Single-residue swaps in a nanobody designed against phosphohistidine phosphatase SixA

Target, SixA from Ornithinimicrobiaceae: MRTLVLVRHAKAEPTAPGPGGDHERRLEPRGRRDATVLGQTLREVGLAPDLAVVSTGVRAVQTLEAMLEEGGVETWPARRVYDGGVDGVLEAVREVPDHVDILWVVGHEPVMSTTAWELADEEARGIPPVLREEMSGGMPTATAAVLELDLPWSEVALGCARLVGRHTGRSS

Starting nanobody: EVQLVESGGGLVQPGRSLTLSCAASGFTGTFDSMGWYRQAPGKQRELVAAIGNKYASYADSVKGRFTISRDNAKNSIYLQMNSLRPEDTALYYCAAFSLKLARTYWGQGTQVTVSS

Predicted starting complex, target first:
Amino acid sequence: MRTLVLVRHAKAEPTAPGPGGDHERRLEPRGRRDATVLGQTLREVGLAPDLAVVSTGVRAVQTLEAMLEEGGVETWPARRVYDGGVDGVLEAVREVPDHVDILWVVGHEPVMSTTAWELADEEARGIPPVLREEMSGGMPTATAAVLELDLPWSEVALGCARLVGRHTGRSS
Amino acid sequence: EVQLVESGGGLVQPGRSLTLSCAASGFTGTFDSMGWYRQAPGKQRELVAAIGNKYASYADSVKGRFTISRDNAKNSIYLQMNSLRPEDTALYYCAAFSLKLARTYWGQGTQVTVSS
């Protein structure tokens, strides 16, 4: 069994601090604190990552940095998680080595919630009403969707997973 | 300032080999990952190979022919390119990623030309 954790980056400044455009937008201080809380929550429930894939967007990278708190977790930046849509996320996931048990992917809306929804098995869409309702509204900032799958990462495809949880980091 | 300097490019015949090198300076510590990208005339820049602490990944078009390696002590990476083809002709860029700085650094590139 493998676990995929899809994360929407934490709260970001509305504009970038210079000519770099959307890609260079940074986390707000509140967003950094929320990301740290999310990372702590995921570790407390046994979801510390073996590998993290992160959008090249600065706000996503900063979210992951705050979630990890310490080094030692292998991290792969992926431009296609920034701008490749659902397909870009799936391509990045399919390149992950099969012995990785817990994978974090940090990216953006609407792609993260769409990916979670489309990976969910048709039968798993009998998902508890609270999860279904939460997913229909998209994912808030600093929110993780947790999916379980019994396939190698290279075989990840639509409908292959079970949506089993959701966590949101909020520092108060 | 962080600088990445590529070397080892050149003109070679099809079927031959080249080794590219990239050395990083001006950075304290090690990067979370490093890699090689290439851009042929009229095409978009594409990933060729990347390497982190444990794992390497390769574009399908180079798998089995190219090997990436890393020397953390020298803050350097290498790309062994075997069985070169005309389609490998491109400007090859080194890239290095820092999670803490939320930044990717780029070299200026080294030209590889594969031609009879």

All structures and binding effects described here were computed, and none was measured. Residues are numbered sequentially along each chain, not by an antibody scheme.

The site centred on SixA loop residue Glu74 and the following strand, Thr75 to Pro77. In the nanobody's CDR2, Asn53, Lys54 and Tyr55 formed backbone hydrogen bonds to target Glu74, and Tyr55 lay against target Leu51, Glu74, Trp76, Pro97, His99 and Val100. CDR3 covered a neighbouring, partly helical surface: Phe97 met target Val61 and Pro77, Leu99 met Leu64 and Glu65, and Ala102 met Val61. Each trial made one swap in the reference, the best design so far, which was initially the starting nanobody.

1. Phe97Leu in CDR3 was predicted to weaken binding greatly. The phenyl ring had rested against target Val61 and Pro77, and with leucine the nanobody could not be placed reliably. Leucine is also hydrophobic, so the size or flat shape of the ring was probably needed to span helix and strand. Phe97 stayed.

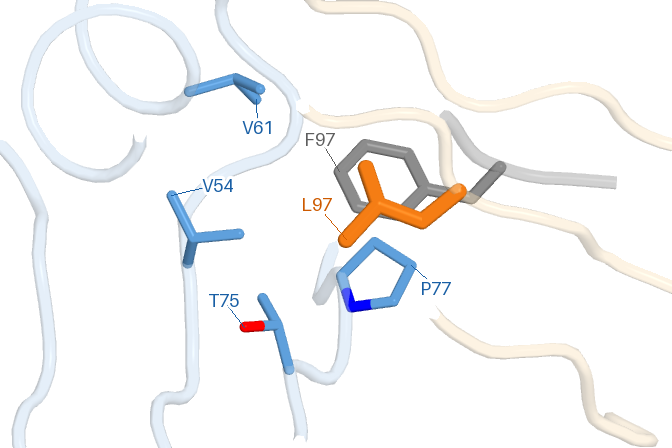
Phe97Leu, with the old side chain in gray, the new one in orange, and target Val54, Val61, Thr75 and Pro77 in blue. Dashes in these pictures mark polar contacts in a single prediction; the discussion ignores those that don't recur across predictions.

2. Arg103Glu, also in CDR3, was predicted to be tolerated, without benefit, and was not kept. Neither side chain made a lasting contact with SixA, which may explain why even a charge reversal mattered so little.

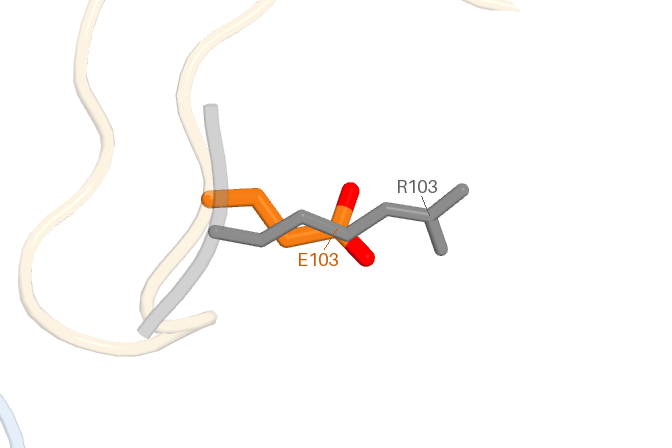
Arg103Glu, with no target residue near enough to be drawn.

3. With Asp32Phe in CDR1, the modelled interaction became much weaker. The aspartate had only grazed target Thr75, yet the variant had no dependable binding geometry. A bulky ring may have crowded this edge of the interface or altered the CDR1 loop. The reference was unchanged.

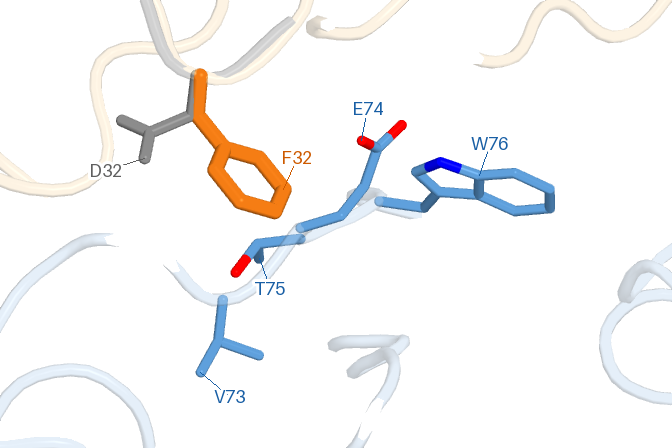
Asp32Phe, laid onto the earlier design's pose beside target Val73, Glu74, Thr75 and Trp76.

4. Tyr55Arg in CDR2 was predicted to destabilize the complex severely and was discarded. Arginine formed a hydrogen bond to the backbone of target Asp50 and still leaned on Glu74, but lost tyrosine's backbone bond to Glu74 and its contacts with Leu51, Trp76, Pro97, His99 and Val100. A flexible, charged chain appeared to be a poor substitute for a ring on this largely nonpolar patch, despite the nearby acids.

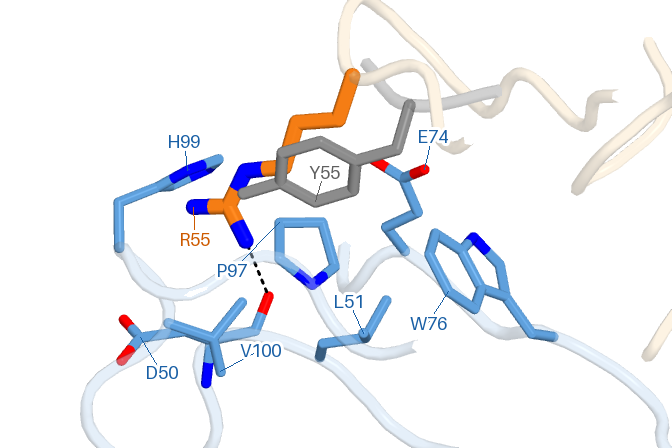
Tyr55Arg among target Asp50, Leu51, Glu74, Trp76, Pro97, His99 and Val100.

5. Gly52Leu in CDR2 was predicted to be highly damaging. Glycine had made marginal contact with target Glu74, and the leucine variant found no convincing placement. Position 52 directly precedes the residues whose backbone held Glu74, so a side chain there may have blocked that close approach or distorted the turn. Glycine was retained.

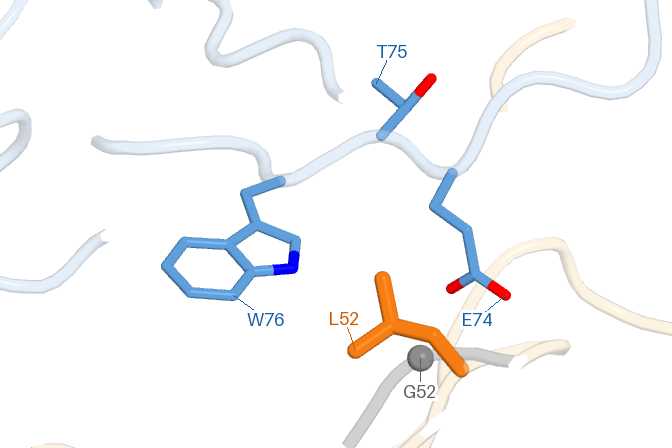
Gly52Leu next to target Glu74, Thr75 and Trp76.

6. Ala56Ser in CDR2 was predicted to strengthen binding, and the variant became the reference. Alanine had no persistent target contact, whereas serine lightly brushed target Trp76 and Pro97. The small polar side chain may have helped the loop settle against SixA, although such faint contacts did not establish a cause.

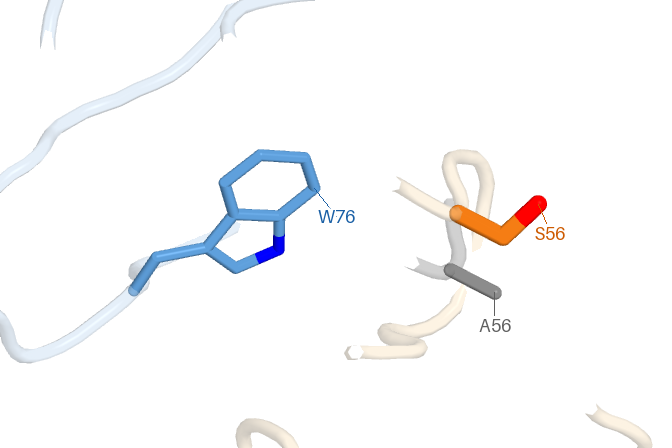
Ala56Ser beside target Trp76.

7. Tyr55Lys made the modelled interaction far weaker and was dropped. Tyrosine's broad contact with the patch around target Leu51, Pro97 and Val100 gave way to a complex with no well-defined arrangement. As with arginine, a positive charge near target Asp50 and Glu74 seemed unable to make up for the missing ring.

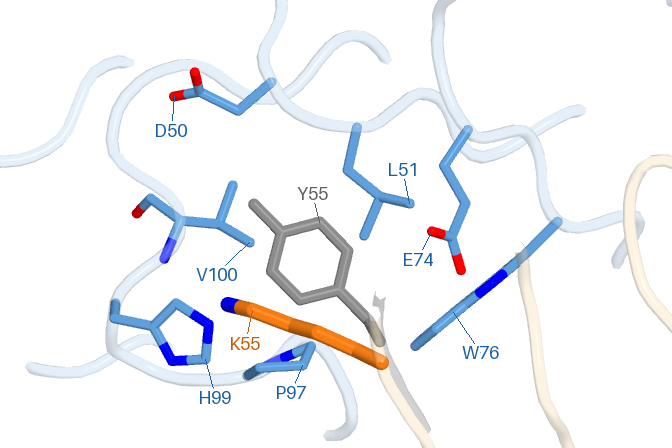
Tyr55Lys, laid onto the earlier design's pose among target Asp50, Leu51, Glu74, Trp76, Pro97, His99 and Val100.

8. Ser57Gly in CDR2 was predicted to be advantageous and was carried forward with Ser56. Serine had pressed against target Trp76 and hydrogen-bonded to the backbone of Glu95, while glycine only skimmed both. Elsewhere, binder Ala50 gained contact with target Trp76, and binder Tyr55 with target Asp50. Removing the side chain may have allowed a closer overall fit that outweighed the lost hydrogen bond.

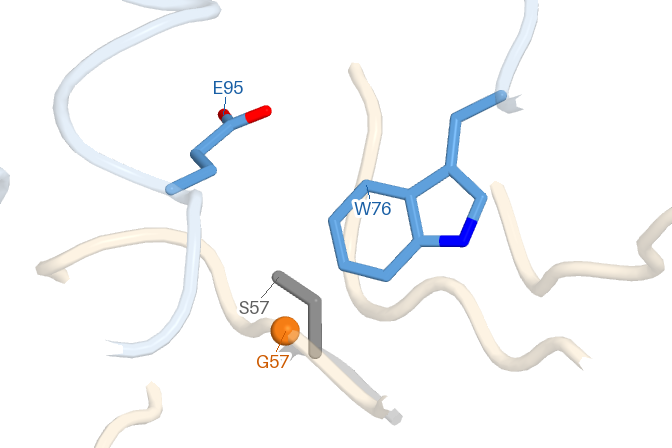
Ser57Gly with target Trp76 and Glu95.

9. Thr28Ser in CDR1 left predicted binding essentially unchanged, and the reference stood. Neither residue engaged SixA consistently, so the lost methyl group probably had no role at the interface.

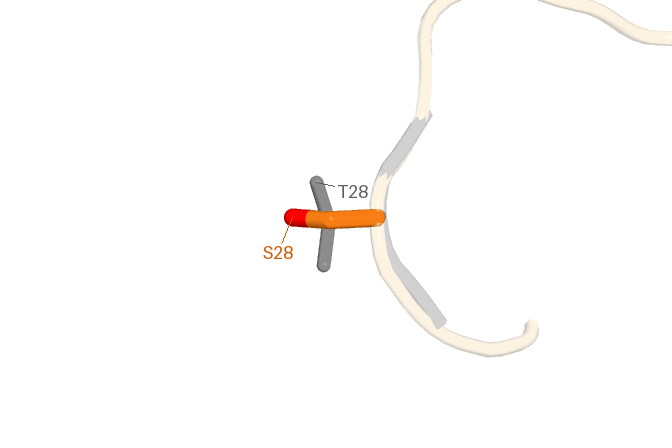
Thr28Ser, with no target residue within drawing distance.

10. Ser56Phe was predicted to weaken binding sharply and was rejected. Like serine, phenylalanine made only glancing contact with target Trp76 and Pro97, while binder Phe97 in CDR3 lost its contact with target Thr75. The larger side chain may have shifted the nanobody without gaining any useful packing of its own.

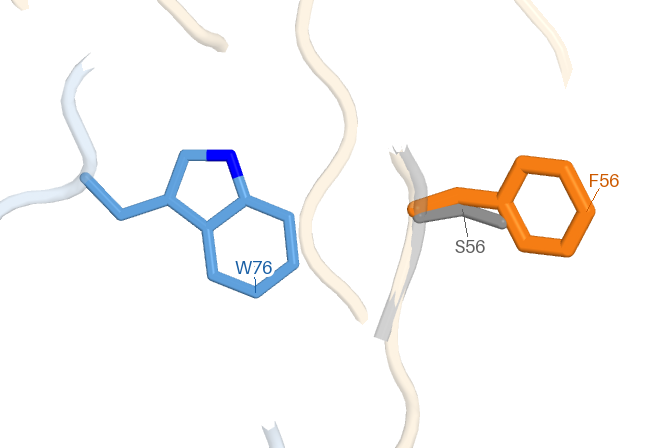
Ser56Phe beside target Trp76.

11. Tyr55Trp was predicted to be severely damaging, so tyrosine remained. In the reference it contacted target Asp50, Leu51, Glu74, Pro97, His99 and Val100, but with tryptophan no trustworthy binding mode emerged. Aromatic character alone was apparently insufficient: the fused rings may have been too large, or the tyrosine hydroxyl may have mattered.

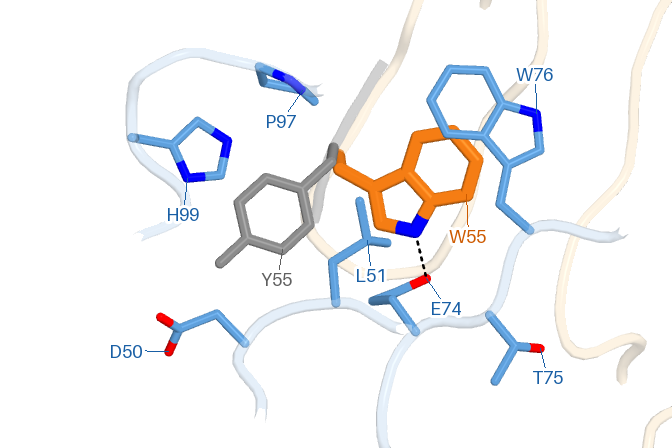
Tyr55Trp among target Asp50, Leu51, Glu74, Thr75, Trp76, Pro97 and His99.

12. After Tyr55Thr, the modelled interaction was much weaker, and the swap was set aside. Threonine kept the backbone hydrogen bond to target Glu74, added another bond to that residue and lay against Trp76 and Pro97. It did not reach target Asp50, Leu51, His99 or Val100, suggesting that coverage of this patch mattered more than extra hydrogen bonding.

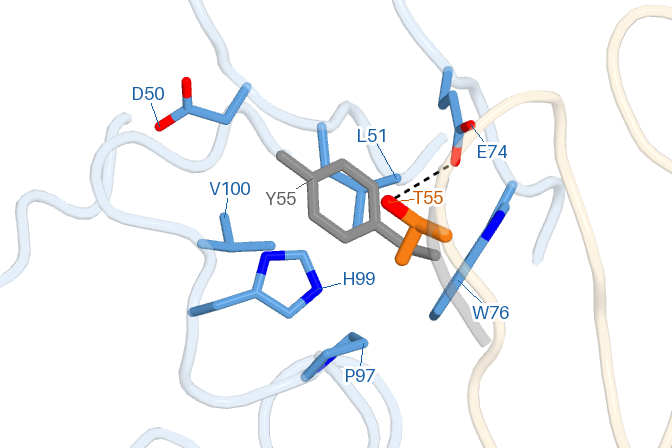
Tyr55Thr among target Asp50, Leu51, Glu74, Trp76, Pro97, His99 and Val100.

13. Ser98Glu in CDR3 was predicted to stabilize the complex and joined Ser56 and Gly57 in the reference. Neither serine nor glutamate held a sustained contact with SixA, but binder Ala102 newly reached target Val58. The benefit was probably indirect, perhaps through the shape of CDR3, and the contacts gave no evidence of a salt bridge to the target.

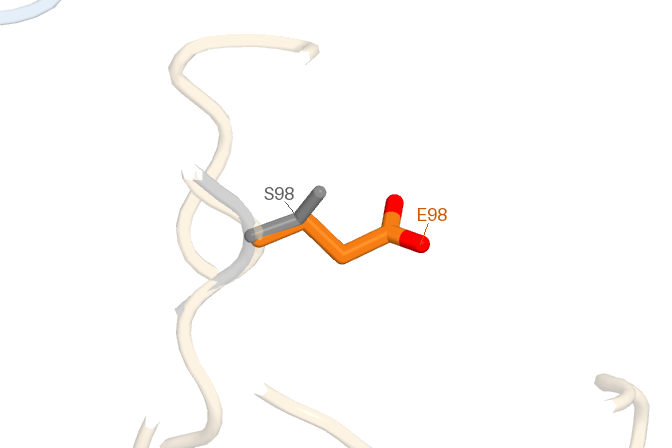
Ser98Glu, with no target residue close enough to appear.

14. Ser56Ala, a return to the starting residue, was predicted to be tolerated, with no clear change, and Ser56 was kept. Both side chains lightly touched target Trp76 and Pro97. The earlier advantage of serine thus seemed to depend on context, and may have faded once Gly57 and Glu98 were present.

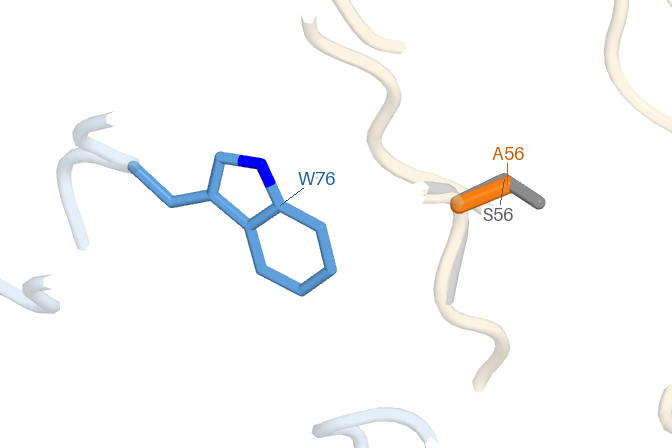
Ser56Ala beside target Trp76.

15. Ile51Tyr in CDR2 was predicted to destabilize the complex greatly and was not adopted. Both residues made only slight contact with target Glu74 and Trp76, so the contacts did not explain the result. This isoleucine usually points into the nanobody fold, where tyrosine might have disturbed the support for CDR2.

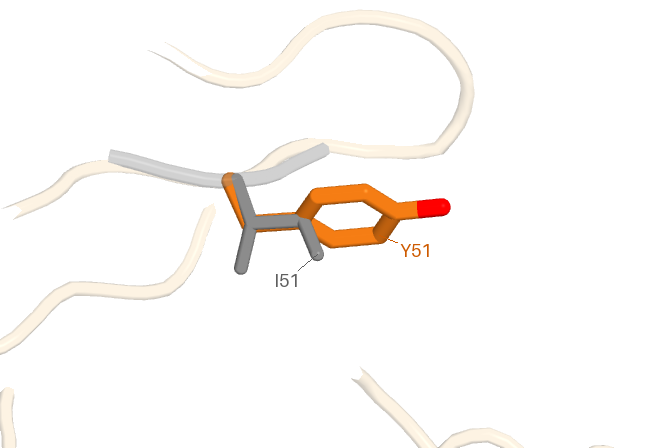
Ile51Tyr, with no target residue near enough to be shown.

16. Gly57Arg was predicted to weaken binding, and glycine stayed. Where glycine had skimmed target Trp76, Glu95 and Pro97, arginine lay against Trp76 and hydrogen-bonded to the backbone of Pro77. However, binder Ser33 lost its hydrogen bond to the target Thr75 backbone, binder Ala50 its contact with Trp76, and binder Gly52 its backbone bond to Glu74. As with serine here, local contacts appeared to come at the expense of the surrounding fit.

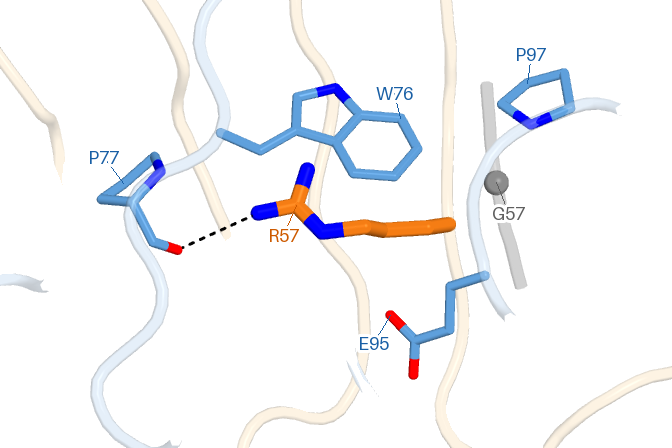
Gly57Arg with target Trp76, Pro77, Glu95 and Pro97.

The best design overall was Ala56Ser/Ser57Gly/Ser98Glu. Its interface was modelled with confidence, and its predicted binding was much stronger than that of the starting nanobody.

Final nanobody: EVQLVESGGGLVQPGRSLTLSCAASGFTGTFDSMGWYRQAPGKQRELVAAIGNKYSGYADSVKGRFTISRDNAKNSIYLQMNSLRPEDTALYYCAAFELKLARTYWGQGTQVTVSS

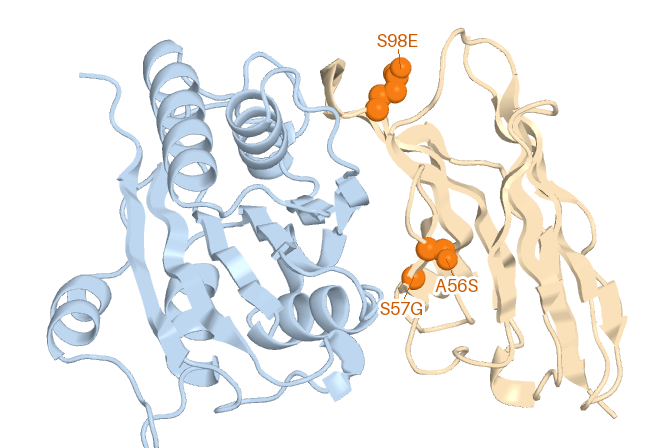
The whole final complex, with SixA in pale blue, the nanobody in pale orange and the Ala56Ser/Ser57Gly/Ser98Glu positions as orange spheres.

Taken together, the predictions favored a binder that brought its CDR2 backbone close to SixA, with residues 52 to 55 hydrogen-bonding to target Glu74. Two aromatic residues appeared to carry the interface on either side. Binder Tyr55 covered the patch around target Leu51, Pro97, His99 and Val100, and binder Phe97 lay across target Val54, Val61, Thr75 and Pro77. Supporting contacts, at positions never swapped, linked binder Ala50 to target Trp76, Leu99 to Glu65, and Ala102 to Val58 and Val61, while binder Ser33 and framework Lys63 bonded to the backbones of target Thr75 and Arg94, respectively.

Around these anchors, the predictions favored glycine at binder positions 52 and 57, serine or alanine at 56, isoleucine at 51 and glutamate at 98. Positions 28 and 103 were indifferent to the swaps tried. The models disfavored leucine at 97, basic, shorter or larger replacements for Tyr55, and added bulk at 32, 51, 52, 56 or 57, even where the new side chain made contacts of its own.